Designing a minibinder against a Picrophilus torridus acetyltransferase

The surface this binder covers on the Picrophilus torridus acetyltransferase runs across several strands, their adjoining loops and a nearby helix, and it mixes hydrophobic side chains with charged ones. The binder is a helical miniprotein of 70 residues.

Target sequence: MPLKIREFNDNDINGIYKVEMLSFGRGAYSYEMIDEMLHDKNSITLVLDNNNIIGYATAVKLNSSSMDVESIAVIPEYQGHGYGKLLLSSLEDKMRGLGYLYSILEVRSMNYRAISMYKKNGYREIEYIKNYYEVNDPGGRDAIRMIKSLH

Starting binder: MDELYEILRELLRDIREYEEEIDREELPYGLSYLTRKESKIESFIKFLAIEFGLTYEEVEEMLREIAEEE

Folding the sequences together gives this model.
Amino acid sequence: MPLKIREFNDNDINGIYKVEMLSFGRGAYSYEMIDEMLHDKNSITLVLDNNNIIGYATAVKLNSSSMDVESIAVIPEYQGHGYGKLLLSSLEDKMRGLGYLYSILEVRSMNYRAISMYKKNGYREIEYIKNYYEVNDPGGRDAIRMIKSLH
Amino acid sequence: MDELYEILRELLRDIREYEEEIDREELPYGLSYLTRKESKIESFIKFLAIEFGLTYEEVEEMLREIAEEE
Repeated sequence: MPLKIREFNDNDINGIYKVEMLSFGRGAYSYEMIDEMLHDKNSITLVLDNNNIIGYATAVKLNSSSMDVESIAVIPEYQGHGYGKLLLSSLEDKMRGLGYLYSILEVRSMNYRAISMYKKNGYREIEYIKNYYEVNDPGGRDAIRMIKSLH
Repeated sequence: MDELYEILRELLRDIREYEEEIDREELPYGLSYLTRKESKIESFIKFLAIEFGLTYEEVEEMLREIAEEE
């Protein structure tokens, strides 16, 4: 089977950036920020590999008990097939394996599909943050911060 | 309550290390990332209060007690 989830390597950076750009447009992280995030010693990055990179997810240590899910994205062609959930659950397994107790994230308040997916995967809304995102898009500028207990 | 106490103890140590990295200018990502990280830590503390059935003031007291031990 060619499709798999695996840890990133340096050859994946351009593919990861392309996924980020296609998924978030003007709101996407810069190439330089992606490069810094991927090489942070306290980060975990997984890629969805189907002969090319079609998705990725990154978590970064917030503190000894928790990690932030900084980005999770699947290119539009492959959305709606459960791959975002698969990336998220695989990332959570890595967090659990490293002893982290909590996973935290932000999501645009009107991204109802993503919010629904997080809730179904055990995340709870803990805060509504006005104007969290500088770049507006159909999901709005406000964020919902969500947390999941991994244990 | 021992679990919460240990989480808060580790959190205070993490914050001290973070502040030392700031003083040494060793943090990646720039200033806006730093501000967002601090906001997330504050939300995490509020979440812990809810998760363990406490008020925010009760968690603040625990943090104060831990800080005084060190």

Every structure and binding effect described here is predicted by computation, not measured. Each design makes one edit to the current lead, initially the starting binder, and is compared with it. Residues belong to the binder unless identified as the target's.

1. What does Lys40Leu, in helix 2, do to binding? Prediction: The modelled interaction gets much weaker. Lys40 forms salt bridges with target Asp68, Glu70 and Glu106, an acidic cluster on the strands. Leucine still rests against target Leu62 and Arg145 but offers the acids no polar partner, which probably explains the loss. Arg36 takes over the salt bridges, evidently without making up the difference.

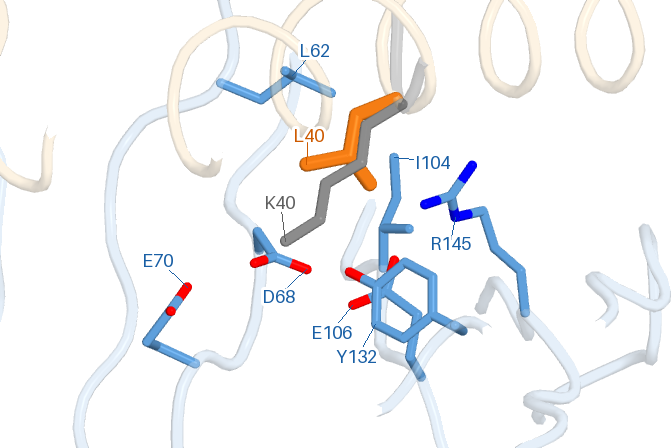
Lys40Leu, with the old side chain gray, the new one orange and target residues, including Asp68, Glu70 and Glu106, blue. These views use one predicted model apiece and draw its polar contacts as dashes; the description keeps to bonds found in a majority of the models.

2. How does Ser43Pro, a turn further along helix 2, fare? Prediction: Computed binding goes down. Ser43 hydrogen-bonds to target Glu127 and Arg145, whereas proline only leans on that glutamate. Ser39 also loses its bonds to target Arg145, and the salt bridge to target Glu70 passes from Lys40 to Arg36. Both the missing hydroxyl and proline's strain on the helix may contribute.

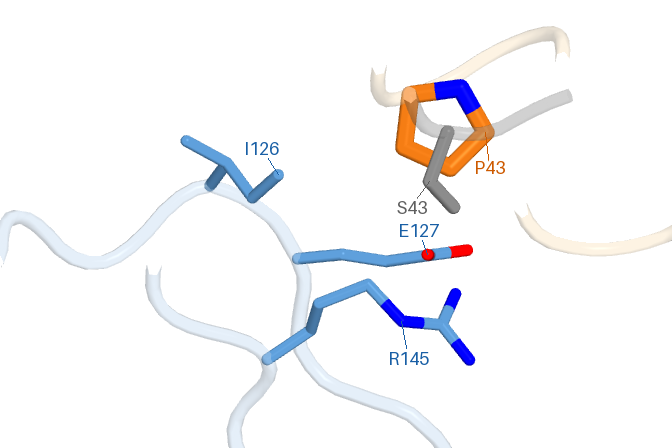
Ser43Pro beside target Ile126, Glu127 and Arg145.

3. What follows from Leu11Pro in helix 1? Prediction: This edit is expected to reduce affinity sharply. Leu11 lies against target Asn63. The edited binder cannot be placed reliably on the target, so its contacts are unknown. Proline lacks the backbone hydrogen that a helix relies on, making a disrupted helix a plausible cause.

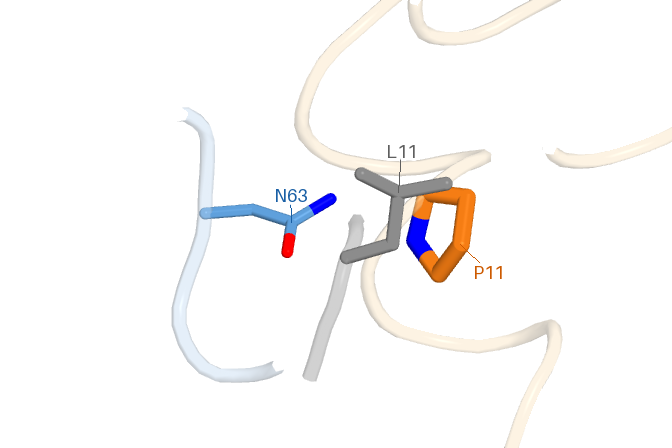
Leu11Pro with target Asn63.

4. What is the effect of Tyr29Pro, in the loop before helix 2? Prediction: It is predicted to weaken binding. Tyr29 touches target Glu36, Met37 and Asp40, hydrogen-bonding to the aspartate and, through its backbone, to the glutamate. Proline keeps no lasting contact, presumably for lack of reach, and a new salt bridge from Lys46 to target Glu127 does not compensate.

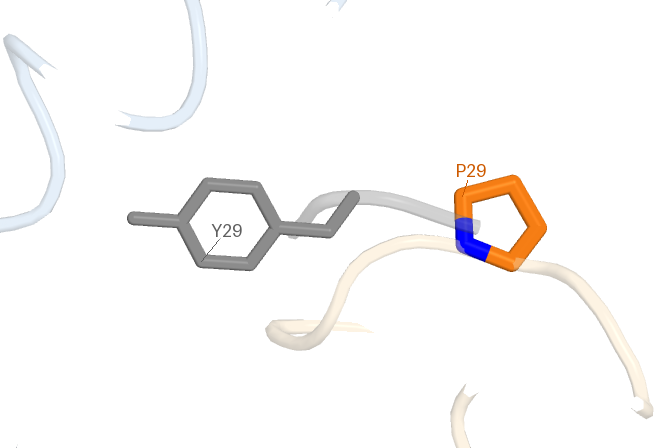
Tyr29Pro, with the old binder laid onto the new pose and no target residue close enough to draw.

5. Does Glu10Tyr, in helix 1, alter binding? Prediction: Computed binding stays about level. Glu10 only grazes target Ser64 and Ser65, and tyrosine just brushes the first of them. This position seems too peripheral for the swap to matter, and the edit is not kept.

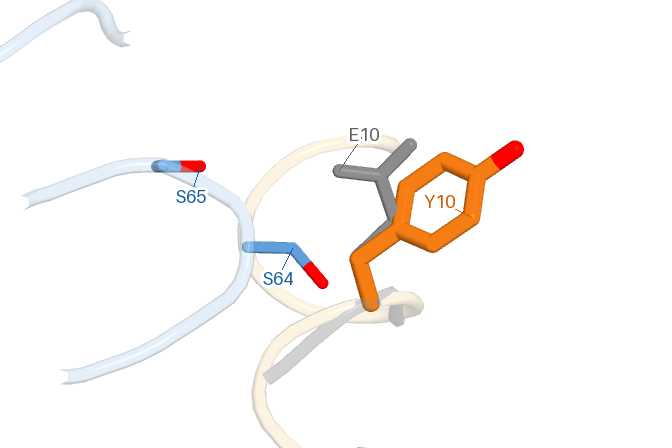
Glu10Tyr near target Ser64 and Ser65.

6. What happens with Asp14Glu, also in helix 1? Prediction: The modelled interaction becomes far weaker. Asp14 sits against target Asn63 and Ser64 and hydrogen-bonds to that serine's backbone and side chain. Glutamate does the same, so the contacts do not explain the result. Its extra length and flexibility may make that arrangement costlier to hold.

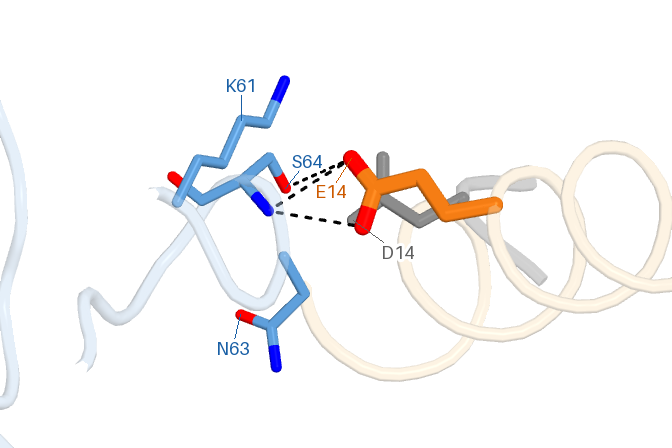
Asp14Glu alongside target Lys61, Asn63 and Ser64.

7. How does Arg36Lys, in helix 2, compare with the current lead? Prediction: It is expected to enhance affinity. Either side chain rests on target Tyr132. The difference appears at Tyr33, which now lies against target Met33 and Glu70 and hydrogen-bonds to the latter. The smaller lysine may let that tyrosine settle in while preserving a positive charge near the acidic cluster. This design becomes the current lead.

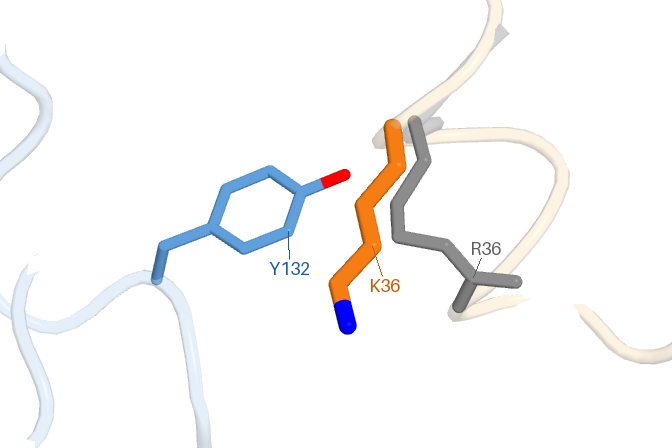
Arg36Lys beside target Tyr132.

8. What does Gly30Pro do in the loop? Prediction: Computed binding goes up. Glycine has no persistent contact, while the proline ring meets Met33 on the target's helix. A small nonpolar surface suits methionine, and proline may also stiffen the loop in a useful shape. The edit joins Arg36Lys in the current lead.

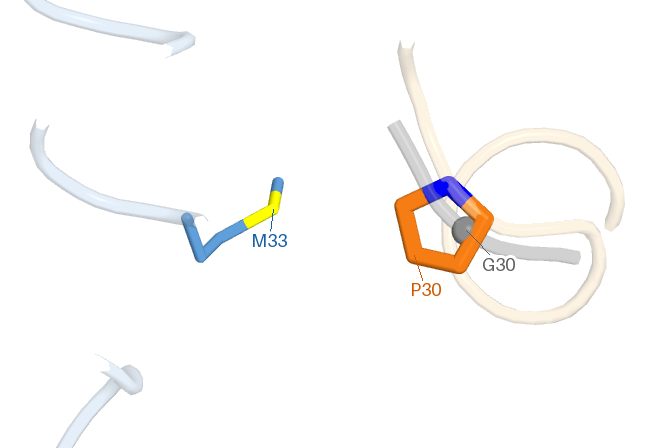
Gly30Pro beside target Met33.

9. What comes of Glu60Ile in helix 3? Prediction: The modelled interaction is essentially unchanged. Neither residue holds a contact with the target, which is probably why trading a charge for a hydrophobic group matters so little. The edit is set aside.

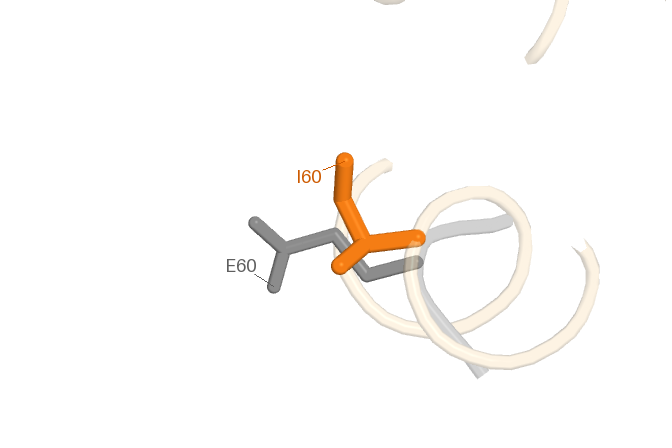
Glu60Ile, with no target residue near enough to show.

10. How does binding respond to Ile22Val in helix 1? Prediction: Expected affinity remains about the same. Isoleucine has no steady partner on the target and neither does the shorter valine, so the interface appears indifferent. The current lead stands.

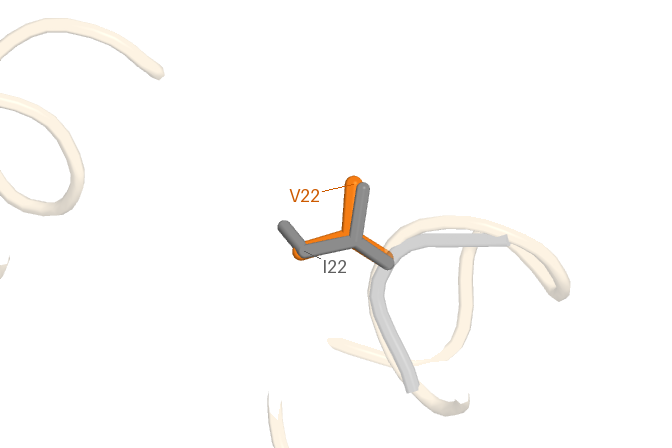
Ile22Val, with no target residue within drawing range.

11. What happens when the loop carries Tyr29His? Prediction: Computed binding drops steeply. In the current lead, Tyr29 spreads over target Met33, Glu36 and Met37 and hydrogen-bonds to target Asp40. Histidine sustains none of this, the binder shifts, and Pro28 and Tyr33 lose contacts too. Together with Tyr29Pro, this suggests that tyrosine's large ring and far-reaching hydroxyl anchor the loop.

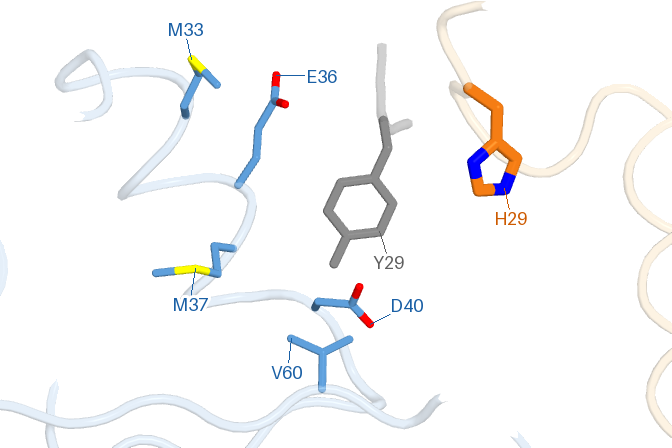
Tyr29His with target Met33, Glu36, Met37 and Asp40.

12. Does Phe44Tyr, in helix 2, alter binding? Prediction: Little change in affinity is expected. Phe44 nestles among target Asn63, Ser66, Tyr102 and Ile147. Tyrosine keeps these neighbors, reaches target Ile104 and hydrogen-bonds to target Ser65, while Ser39 loses its bond to target Arg145. The gains and the loss may cancel, and the current lead retains phenylalanine.

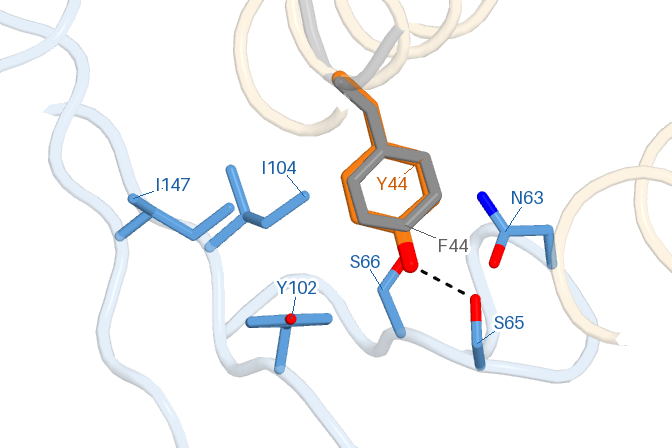
Phe44Tyr among target Asn63, Ser65, Ser66, Tyr102, Ile104 and Ile147.

13. How does the loop edit Pro30Phe fare? Prediction: It is predicted to weaken binding greatly. Proline's contact with target Met33 gives way to a backbone hydrogen bond to target Glu36. Lys37 gains a bond to the backbone of target Leu62, but Tyr29 loses its bond to target Asp40, and Pro28 and Tyr33 lose packing. Since even glycine serves in earlier leads, the bulky ring probably disturbs the loop beyond simply removing proline's rigidity.

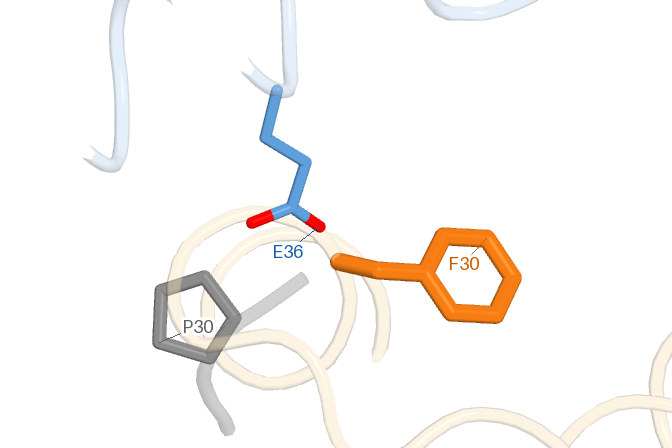
Pro30Phe near target Glu36, with the old binder laid onto the new pose.

14. What is the effect of Lys40Gln in helix 2? Prediction: Computed binding holds roughly steady. Lysine's salt bridges go, but glutamine hydrogen-bonds to target Asp68 and Glu106, while Lys36 pairs with target Asp68 and Glu70. Set against Lys40Leu, this suggests that a neutral polar group can suffice, at least with Lys36 supplying charge nearby. The edit is not carried forward.

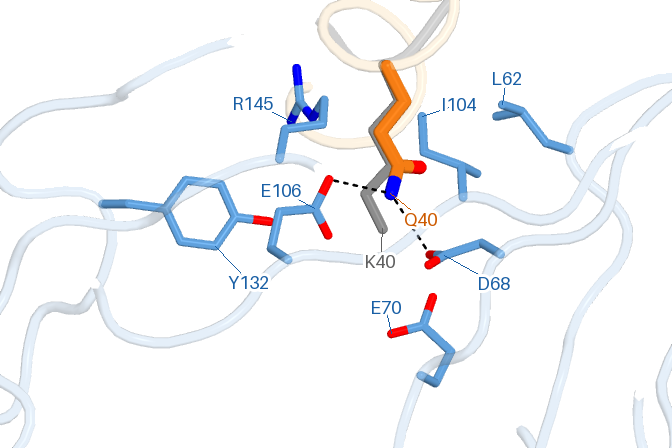
Lys40Gln with target Leu62, Asp68, Glu70, Glu106 and Arg145.

15. What does Ser43Glu do in helix 2? Prediction: The modelled interaction gets weaker. Serine's hydrogen bonds to target Glu127 and Arg145 disappear, as does the bond from Ser39 to that arginine. The new carboxylate sits close to target Glu127, where like charges probably repel. As with proline, losing the small hydroxyl seems to unravel a local polar network.

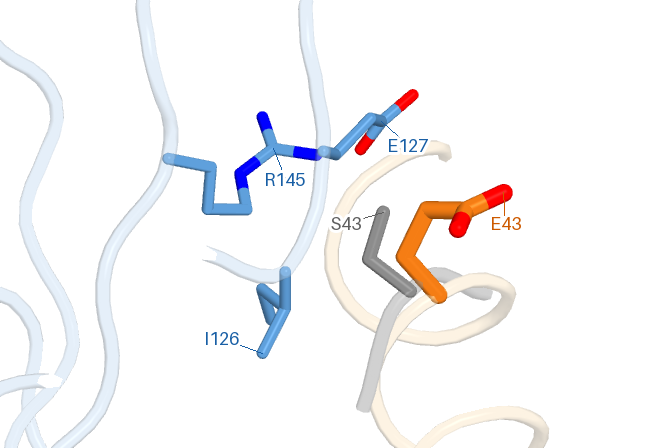
Ser43Glu beside target Ile126, Glu127 and Arg145.

16. What follows from Lys36Glu in the same helix? Prediction: A large fall in affinity is expected. Glutamate still touches target Tyr132 and even hydrogen-bonds to it, but it brings negative charge close to target Glu106. Pro28 and Tyr29 also lose packing on the target's helix. Repulsion and the loosened loop likely outweigh gains elsewhere, including a salt bridge from Lys46 to target Glu127.

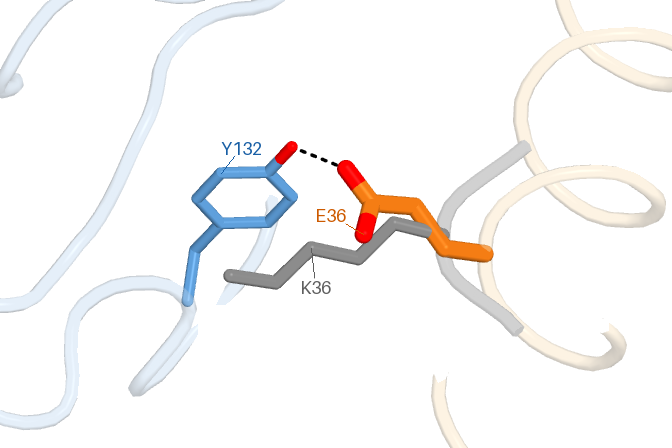
Lys36Glu beside target Tyr132.

17. How does binding respond to Glu51Pro, late in helix 2? Prediction: Computed binding goes far down. Glu51 forms a salt bridge with target Arg124, and proline has no stable contact at all. The lost charge pair and a distorted helix are both plausible causes, and this design cannot separate them.

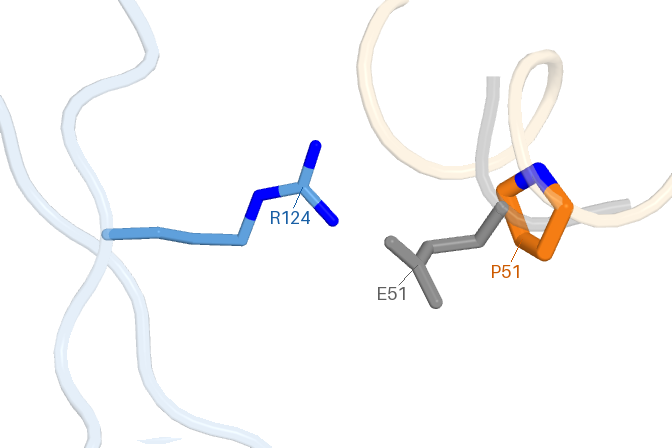
Glu51Pro with target Arg124.

18. What comes of Tyr33Leu, early in helix 2? Prediction: The modelled interaction weakens severely. Tyr33 lies against target Met33 and Glu70 and hydrogen-bonds to the glutamate. Leucine, shorter and without a hydroxyl, holds on to neither, and Pro28 and Tyr29 lose packing as well. The tyrosine appears to brace the neighboring loop while linking the target's helix and strands.

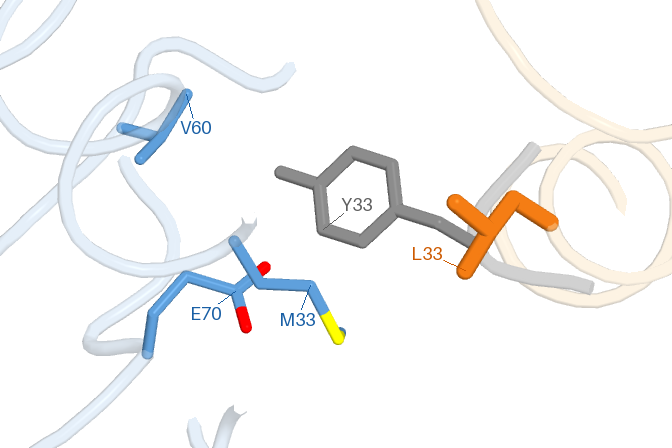
Tyr33Leu with target Met33, Val60 and Glu70.

19. How does Lys40Val, in helix 2, compare with the current lead? Prediction: It is expected to reduce affinity greatly. Of lysine's partners, valine keeps only target Leu62. The binder shifts, and Leu11, Pro28 and Tyr29 lose contacts. Lys36 pairs with target Asp68 and Glu106 without rescuing the design, which supports the inference that position 40 itself needs a long, polar side chain.

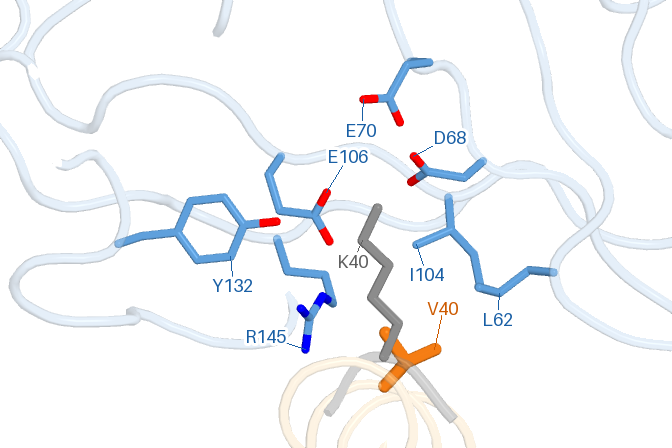
Lys40Val with target Leu62, Asp68, Glu70 and Glu106.

The best design overall is Arg36Lys/Gly30Pro, reached in design 8. Its computed binding is far stronger than the starting binder's, and its interface is modelled with confidence.

Final binder: MDELYEILRELLRDIREYEEEIDREELPYPLSYLTKKESKIESFIKFLAIEFGLTYEEVEEMLREIAEEE

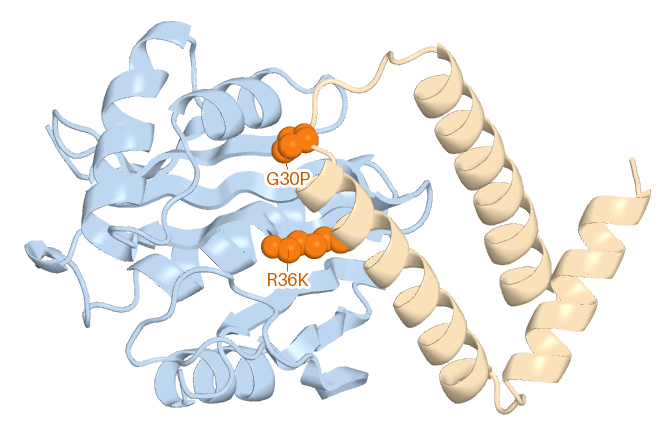
The whole final complex, with the target pale blue, the binder pale orange and the Arg36Lys/Gly30Pro side chains as orange spheres.

At the target's acidic cluster of Asp68, Glu70 and Glu106, the predictions favor a long hydrogen-bond donor at binder position 40, either lysine or, with Lys36 nearby, glutamine. Position 36 does better with lysine than with arginine. Against the target's helix, they favor tyrosines at 29 and 33, which combine ring packing with hydrogen bonding, and a compact proline at 30.

Elsewhere, the predictions favor aspartate at 14 facing target Ser64, serine at 43 facing target Glu127 and Arg145, and glutamate at 51 facing target Arg124. Position 44 accepts phenylalanine or tyrosine and joins the untested Phe47 and Leu48 around target Tyr102. The edits tried at 10, 22 and 60 make little predicted difference.

The changes to avoid, on these predictions, are aliphatic side chains at 40, negative charge at 36 or 43, a longer acid at 14, a bulky ring at 30, smaller replacements for Tyr29 or Tyr33, and proline within the helices that meet the target.